# Shaping a minibinder for a bacterial YCII-related protein

The target is a bacterial YCII-related domain-containing protein. The site is one face of a helix, together with a nearby loop and strand, and the design addressing it is an 83-residue helical minibinder. All structures and binding outcomes here are computed, not measured.

Target sequence: MTTLFAIHALDRDGALPVRLAHYDAHKAFLSDTSAHGVRIVMSGPLMSDDGEAMIGSLFLVEAPDRSHVEAFNRADPFHAAGIWRAVTITRFLRRQG

Starting binder: DRELQETLAAVLAAPEEEVPRLAPRLAELFERLAARVARGEAPAGSRDELWSVIGKLYAEAIKRGSPALTAIAERLLKEAISQ

Backbone model:
Amino acid sequence: MTTLFAIHALDRDGALPVRLAHYDAHKAFLSDTSAHGVRIVMSGPLMSDDGEAMIGSLFLVEAPDRSHVEAFNRADPFHAAGIWRAVTITRFLRRQG
Amino acid sequence: DRELQETLAAVLAAPEEEVPRLAPRLAELFERLAARVARGEAPAGSRDELWSVIGKLYAEAIKRGSPALTAIAERLLKEAISQ
């Protein structure tokens, strides 16, 4: 039995070059999530309103509990690179989609 | 895109003083793929490849402390954003 969680992460000002420098490592990390007991339902960058810049990350994940999600988030190369100024993890109940 | 990747590899392997000579070709190939992506005519994964090219340039620029690699990474980033 697994629960859905939303991970909402906002980038620091000026993070885009650093985000891109770690982009391949981030993709590799996301391709192999079984070690963390997490399944990614969807993920992608958060965008500015004009669509021109990546300003954060959004994940919807399945995991046994919050602690698995926290460990998954801490293991992301983006976390170690310090690109996120704020991360919120919130339990999510899917109604639509 | 094989030619883009081969040219990227050459740029990343080049000594600092040679990067400006190679940069125009890399930019040309990048812009051609970006135009195809914008038109919806590029293979699946091409937008991701464009981001990866920029990322590899920044990663190497940071590693070597390279102004020349930084300059081309910034040029290509502006191009990608303007799409």
């Amino acid at each position: 039995m697994t629960t859905l969680f939303a991970i909402h992460a906002l980038d620091r000002d000026g993070a885009l070059p650093v985000r891109l420098a770690h982009y391949d490592a981030h993709k590799a990390f996301l391709s192999d999530t079984s070690a963390h007991g997490v399944r990614i339902v969807m993920s992608g960058p958060l965008m500015s309103d004009d669509g021109e810049a990546m300003i954060g990350s959004l994940f919807l994940v399945e995991a046994p509990d919050r602690s698995h999600v926290e460990a998954f988030n801490r293991a992301d190369p983006f976390h170690a690179a310090g690109i996120w100024r704020a991360v919120t993890i919130t339990r999510f109940l899917r109604r639509q989609g | 895109d094989r030619e883009l990747q081969e040219t990227l590899a050459a740029v990343l392997a080049a000594p600092e003083e040679e990067v400006p000579r190679l940069a125009p070709r890399l930019a040309e190939l990048f812009e051609r793929l970006a135009a195809r992506v914008a038109r919806g005519e590029a293979p699946a994964g091409s937008r991701d490849e464009l981001w990866s090219v920029i990322g590899k340039l920044y990663a190497e620029a940071i590693k070597r402390g390279s102004p020349a690699l930084t300059a081309i990474a910034e040029r290509l980033l502006k191009e990608a954003i303007s799409q």

Each round makes one mutation in the parent, the best binder so far, and ranks the variant against it. Only improvements carry forward. Residues belong to the binder unless labelled as the target's.

## 1. Gly55Ala

Q: Gly55, on helix 3, grazes target Leu20 and Ala21. Would Gly55Ala hurt the binder's predicted grip?

A: Yes, it is expected to weaken binding. No reliable bound pose emerges, possibly because even a methyl group crowds the target helix.

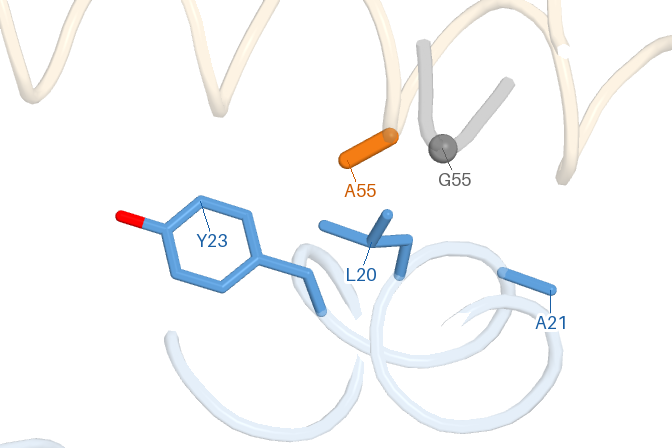
Gly55Ala appears with the old residue gray, the new one orange, and target Leu20, Ala21 and Tyr23 blue. The close-ups each come from a single predicted structure, whose polar contacts are dashed; some don't hold up in repeat predictions, and the text doesn't count them.

## 2. Gly55Tyr

Q: Does Gly55Tyr, placing a ring where glycine skims target Leu20 and Ala21, improve modelled binding?

A: No, it is a large regression, with no convincing pose. Tyrosine costs more than alanine, which suggests a shortage of room.

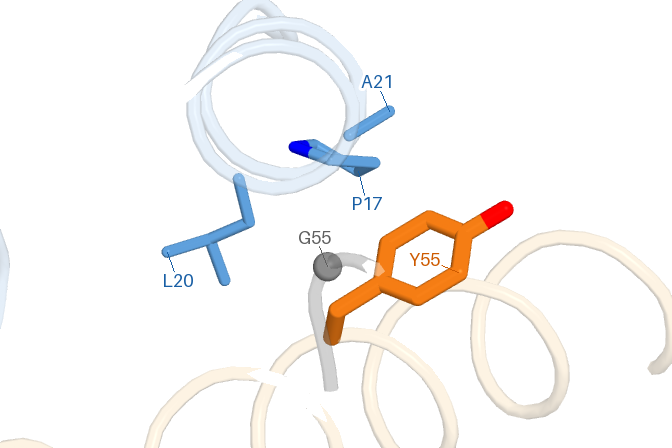
Gly55Tyr is shown with target Pro17, Leu20 and Ala21.

## 3. Ile62Leu

Q: Ile62, further along helix 3, brushes target Ala21. Does Ile62Leu sacrifice predicted binding strength?

A: No, strength is roughly preserved. Leucine brushes target His22 instead, and Ile54 meets target Leu20. That packing may offset the loss of hydrogen bonds to target Tyr23 and Asp24, and of Trp51's contact with that tyrosine.

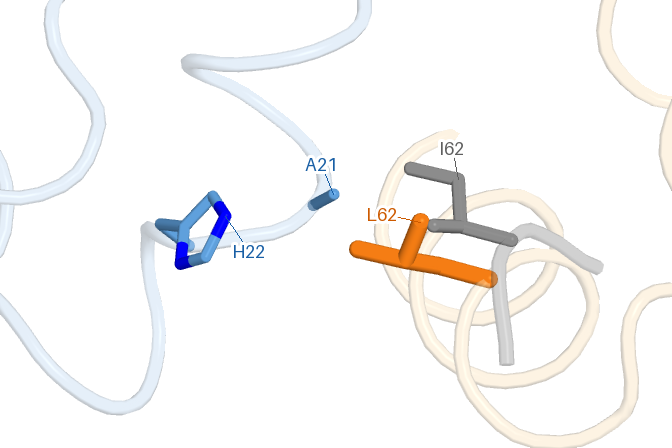
Ile62Leu is shown with target Ala21 and His22.

## 4. Tyr58Gly

Q: Tyr58, on helix 3, lies across target Pro17, Leu20 and Ala21. What does Tyr58Gly do to computed affinity?

A: It lowers it sharply, leaving no dependable pose. Removing the ring probably uncovers a central nonpolar patch.

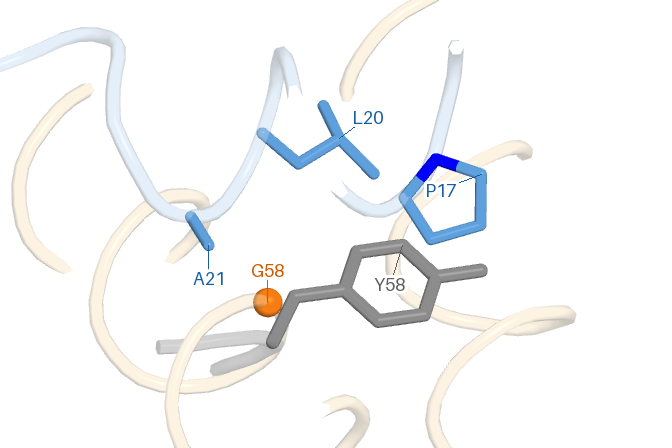
Tyr58Gly is shown with target Pro17, Leu20 and Ala21.

## 5. Asp48Glu

Q: Asp48, early in helix 3, hydrogen-bonds to target Tyr23. Is Asp48Glu a predicted upgrade?

A: No, it's a sideways move. The longer acid keeps that bond and forms a salt bridge with target Lys27. Elsewhere, packing shifts and Ser52 loses its hydrogen bond to target Asp24, so gains and losses may cancel.

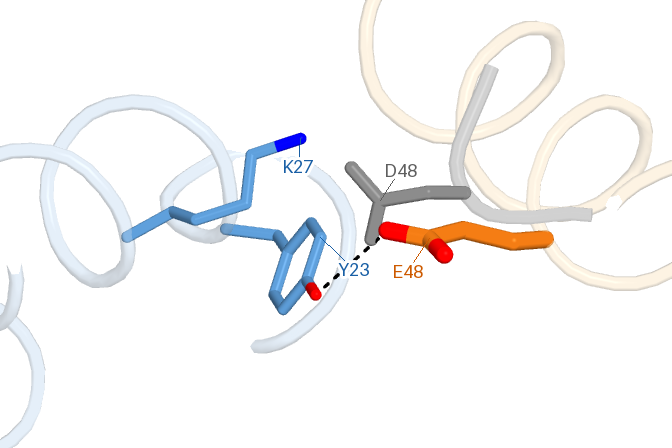
Asp48Glu is shown with target Tyr23 and Lys27.

## 6. Tyr58Asn

Q: Tyr58Asn replaces the ring covering target Pro17, Leu20 and Ala21 with an amide. If built, would it beat the parent?

A: Probably not; it is predicted to fall far short. Its placement is uncertain, and a short polar group seems a poor substitute for a broad aromatic face.

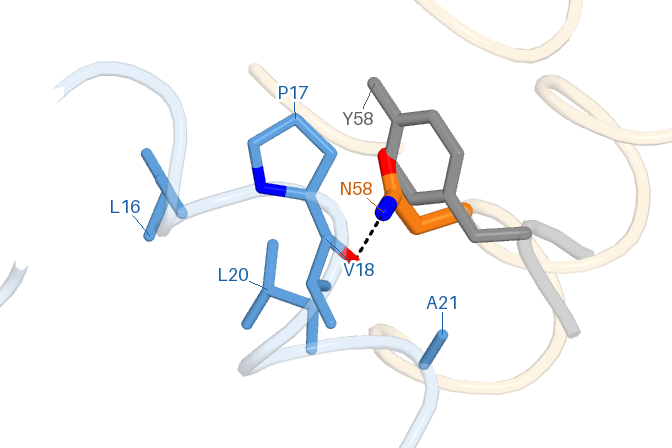
Tyr58Asn is shown with target residues including Pro17, Leu20 and Ala21.

## 7. Trp51Tyr

Q: Trp51, on helix 3, rests against target Leu20, Tyr23 and Met54. Would Trp51Tyr hurt the modelled grip?

A: No, it would improve it, making this the new parent. Tyrosine keeps target Tyr23 and Met54 but releases Leu20. The smaller ring may fit more easily here, though the contacts alone don't explain the gain.

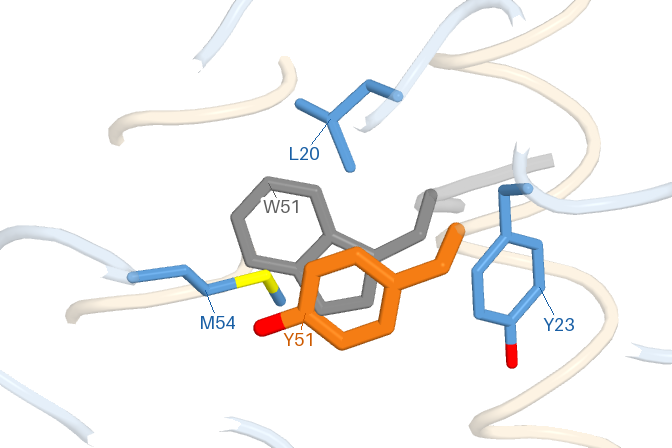
Trp51Tyr is shown with target Leu20, Tyr23 and Met54.

## 8. Asp48Glu

Q: Asp48 now leans on target Lys27 while hydrogen-bonding to target Tyr23. Does Asp48Glu improve predicted binding in this parent?

A: No, it is a regression. Glutamate touches target Tyr23 without the hydrogen bond. Tyr51 leaves that residue and, along with Ile54, meets target Leu20. The lost bond may be why this differs from round 5.

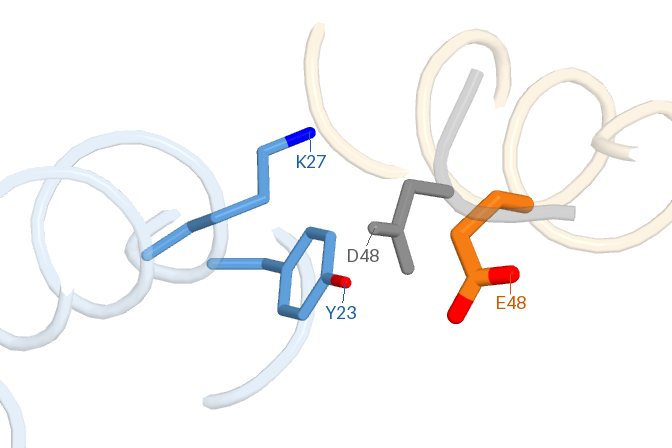
Asp48Glu is drawn beside target Tyr23 and Lys27.

## 9. Arg47Leu

Q: Arg47, on helix 3, has no lasting contact with the target. Does Arg47Leu sacrifice computed binding strength?

A: No, strength improves greatly, and the mutation joins Trp51Tyr in the parent. Leucine makes no consistent contact either, but Asp48 gains a salt bridge with target Lys27. Removing a neighbouring positive charge may free the aspartate to pair across the interface.

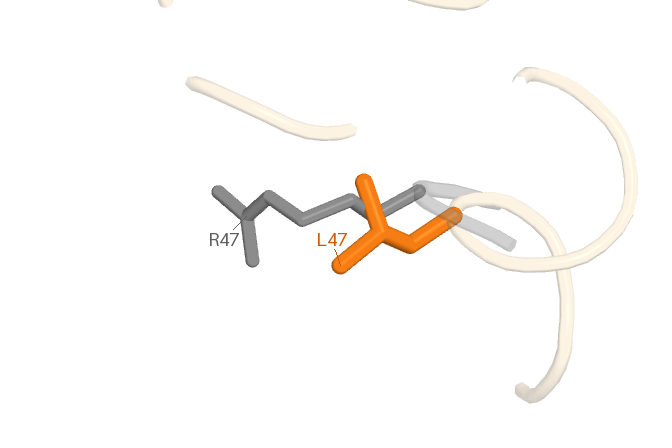
Arg47Leu is shown with no target residue near enough to draw.

## 10. Tyr51Trp

Q: Tyr51 sits against target Tyr23 and Met54. What does the reversal, Tyr51Trp, do to predicted affinity?

A: It leaves it about unchanged, so Tyr51 stays. Tryptophan adds target Leu20, and Lys56 gains a salt bridge with target Asp24. Tyrosine's earlier advantage apparently depends on the surrounding sequence.

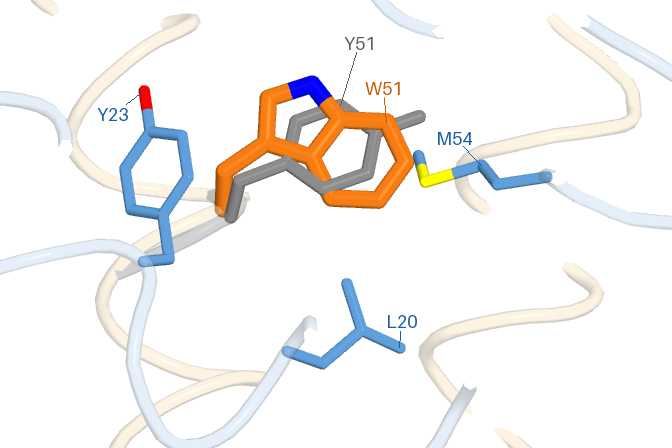
Tyr51Trp is shown with target Leu20, Tyr23 and Met54.

## 11. Ile81Arg

Q: Ile81, on helix 4, contacts Glu52 in the target's loop. Is Ile81Arg an upgrade for modelled binding?

A: No, it's a steep downgrade. Arginine touches the same glutamate without forming a salt bridge, and Ile62 loses target Val18. A compact hydrophobic residue may seat this end better than a long, charged one.

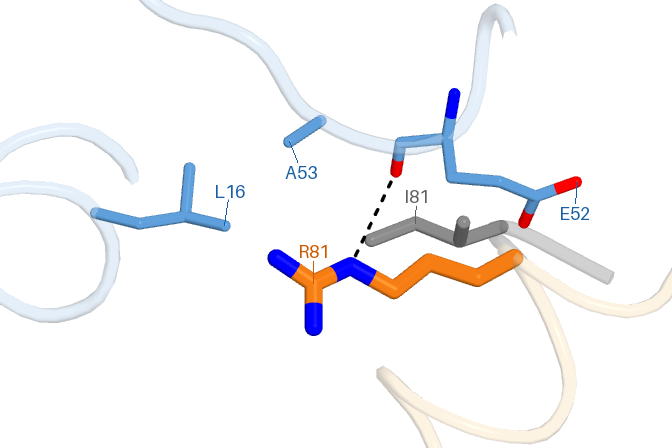
Ile81Arg is shown with target Leu16, Glu52 and Ala53, the old binder overlaid on the new pose.

## 12. Lys56Tyr

Q: Lys56, on helix 3, only just reaches target Asp24. If built, would Lys56Tyr beat the parent?

A: Probably not; predicted binding falls far short. Tyrosine both presses against and hydrogen-bonds to that aspartate, so the contacts don't explain the drop. Losing a positive charge near the acid is one possibility.

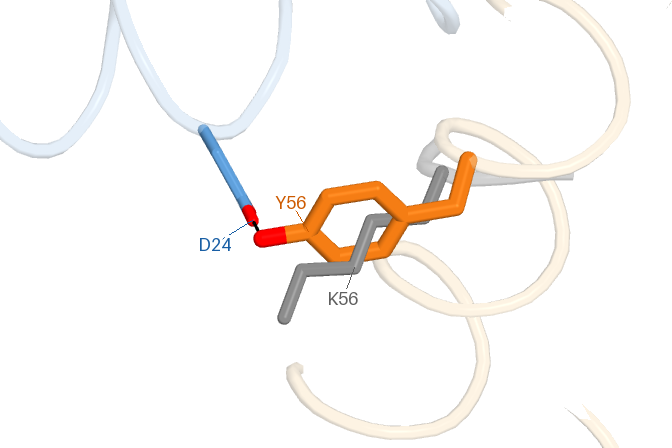
Lys56Tyr is shown with target Asp24.

## 13. Ala59Phe

Q: Ala59, on helix 3, nestles against target Ala21. Would Ala59Phe hurt the predicted grip?

A: Yes, binding is expected to weaken. Phenylalanine touches only the same alanine, so its bulk gains no new partner and may hinder close approach.

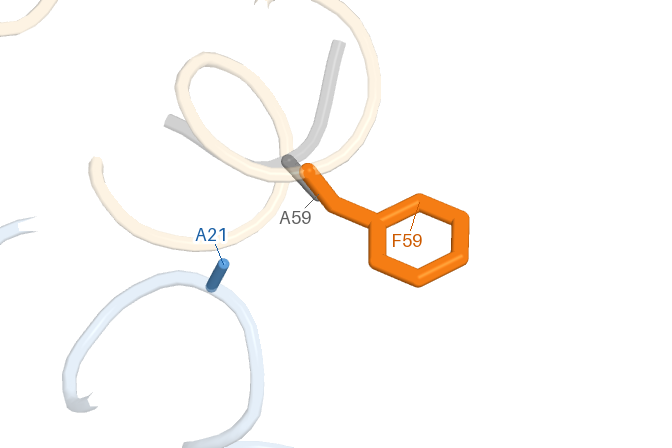
Ala59Phe is shown with target Ala21.

## 14. Gly55Ala

Q: Gly55 still skims target Leu20 and Ala21. With Leu47 and Tyr51 in place, does Gly55Ala improve computed binding?

A: No, it is a large regression, again without a trustworthy pose. The apparent lack of room persists in this parent.

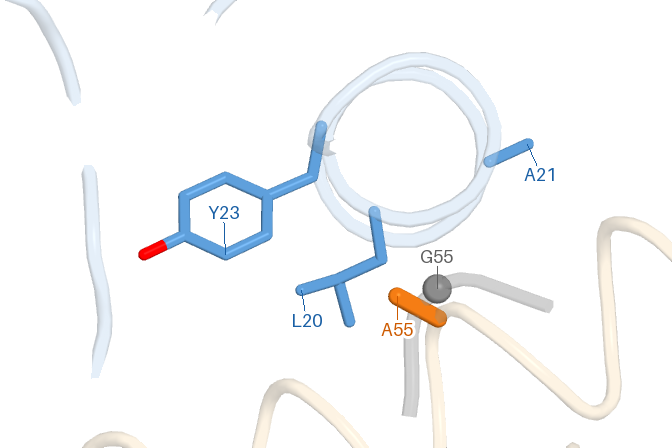
Gly55Ala is drawn beside target Leu20, Ala21 and Tyr23.

## 15. Ser52Val

Q: Ser52, on helix 3, hydrogen-bonds to target Asp24. Does Ser52Val sacrifice predicted binding strength?

A: Yes, a great deal of it. Valine leans on target Tyr23 instead, and Ile62 loses target Val18. Without a hydroxyl, valine cannot replace serine's bond, and its branched shape may also suit the helix poorly.

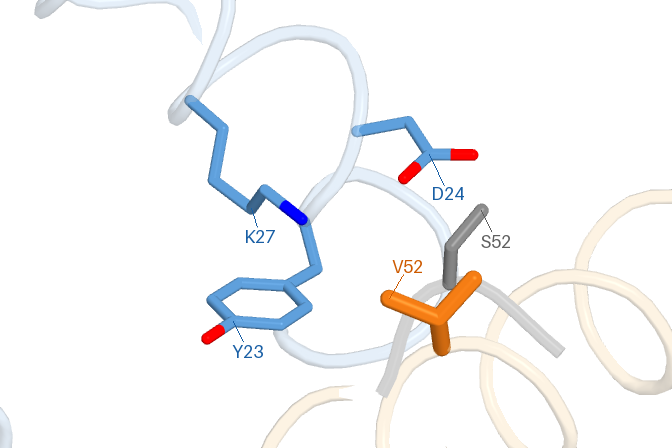
Ser52Val is shown with target Tyr23, Asp24 and Lys27.

## 16. Tyr58Val

Q: Tyr58 still spans target Pro17, Leu20 and Ala21. What does Tyr58Val do to modelled affinity?

A: It lowers it sharply, and no clear binding arrangement remains. Taken with glycine and asparagine, valine suggests that this patch needs reach and breadth as well as nonpolar character.

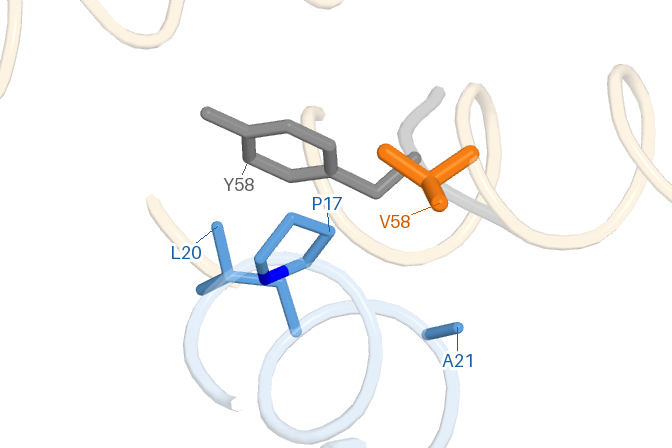
Tyr58Val is shown with target Pro17, Leu20 and Ala21.

## 17. Leu77Tyr

Q: Leu77, on helix 4, meets target Leu16 and Leu20. Is Leu77Tyr an upgrade for predicted binding?

A: Yes, it's an upgrade, and it enters the parent. Tyrosine keeps both leucines, adds target Met54, and hydrogen-bonds to the backbone of target Glu52 and Met54. Its ring probably preserves the hydrophobic packing while its hydroxyl secures the loop.

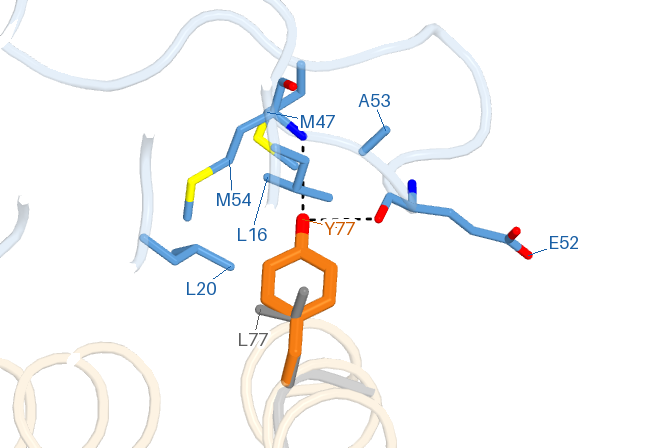
Leu77Tyr is shown with target residues including Leu16, Leu20, Glu52 and Met54.

## 18. Asp48Ser

Q: Asp48 has a hydrogen bond to target Tyr23 and a salt bridge with target Lys27. If built, would Asp48Ser beat the parent?

A: Probably not; they are predicted to be about even, so Asp48 stays. Serine keeps the hydrogen bond and still touches the lysine. The salt bridge looks dispensable here, so it is unlikely to explain round 9 by itself.

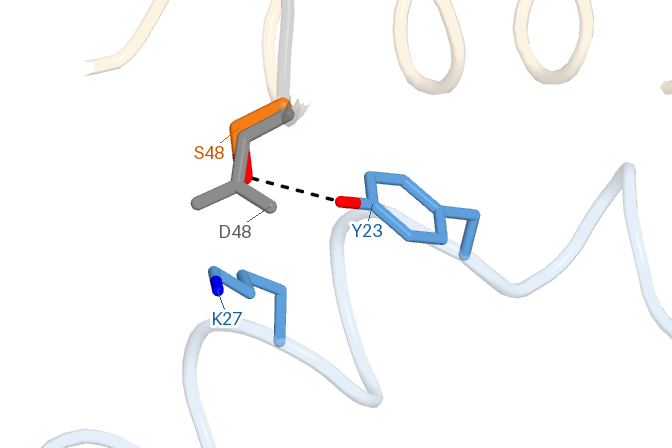
Asp48Ser is shown with target Tyr23 and Lys27.

## What this target wants

The best design comes from round 17 and combines Arg47Leu, Trp51Tyr and Leu77Tyr. Its predicted binding is far better than the starting binder's, and its interface is modelled with confidence.

Final binder: DRELQETLAAVLAAPEEEVPRLAPRLAELFERLAARVARGEAPAGSLDELYSVIGKLYAEAIKRGSPALTAIAERLYKEAISQ

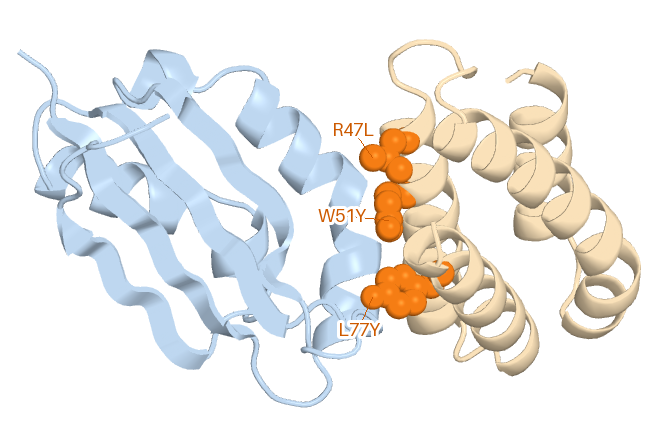
The final complex shows the target in pale blue and the binder in pale orange, with side chains that differ from the start as orange spheres.

The predictions favor an interface carried by binder helices 3 and 4. At its centre, Tyr58 covers target Pro17, Leu20 and Ala21, flanked by small residues, Gly55 and Ala59. Either tyrosine or tryptophan at 51 serves target Tyr23 and Met54 once Leu47 is present, while Tyr77 links the target's helix to its loop. Isoleucines at 54, 62 and 81 add nonpolar packing, the last now against target Met47.

At the polar edge, they favor Ser52 bonding to target Asp24, lysine over tyrosine at 56, and a residue at 48 that keeps the hydrogen bond to target Tyr23, charged or not. Leucine is preferred to arginine at 47, apparently for indirect reasons.

The changes they warn against are enlarging Gly55, shrinking Tyr58, adding a bulky ring at 59, replacing Ser52 with valine, and putting arginine at 81.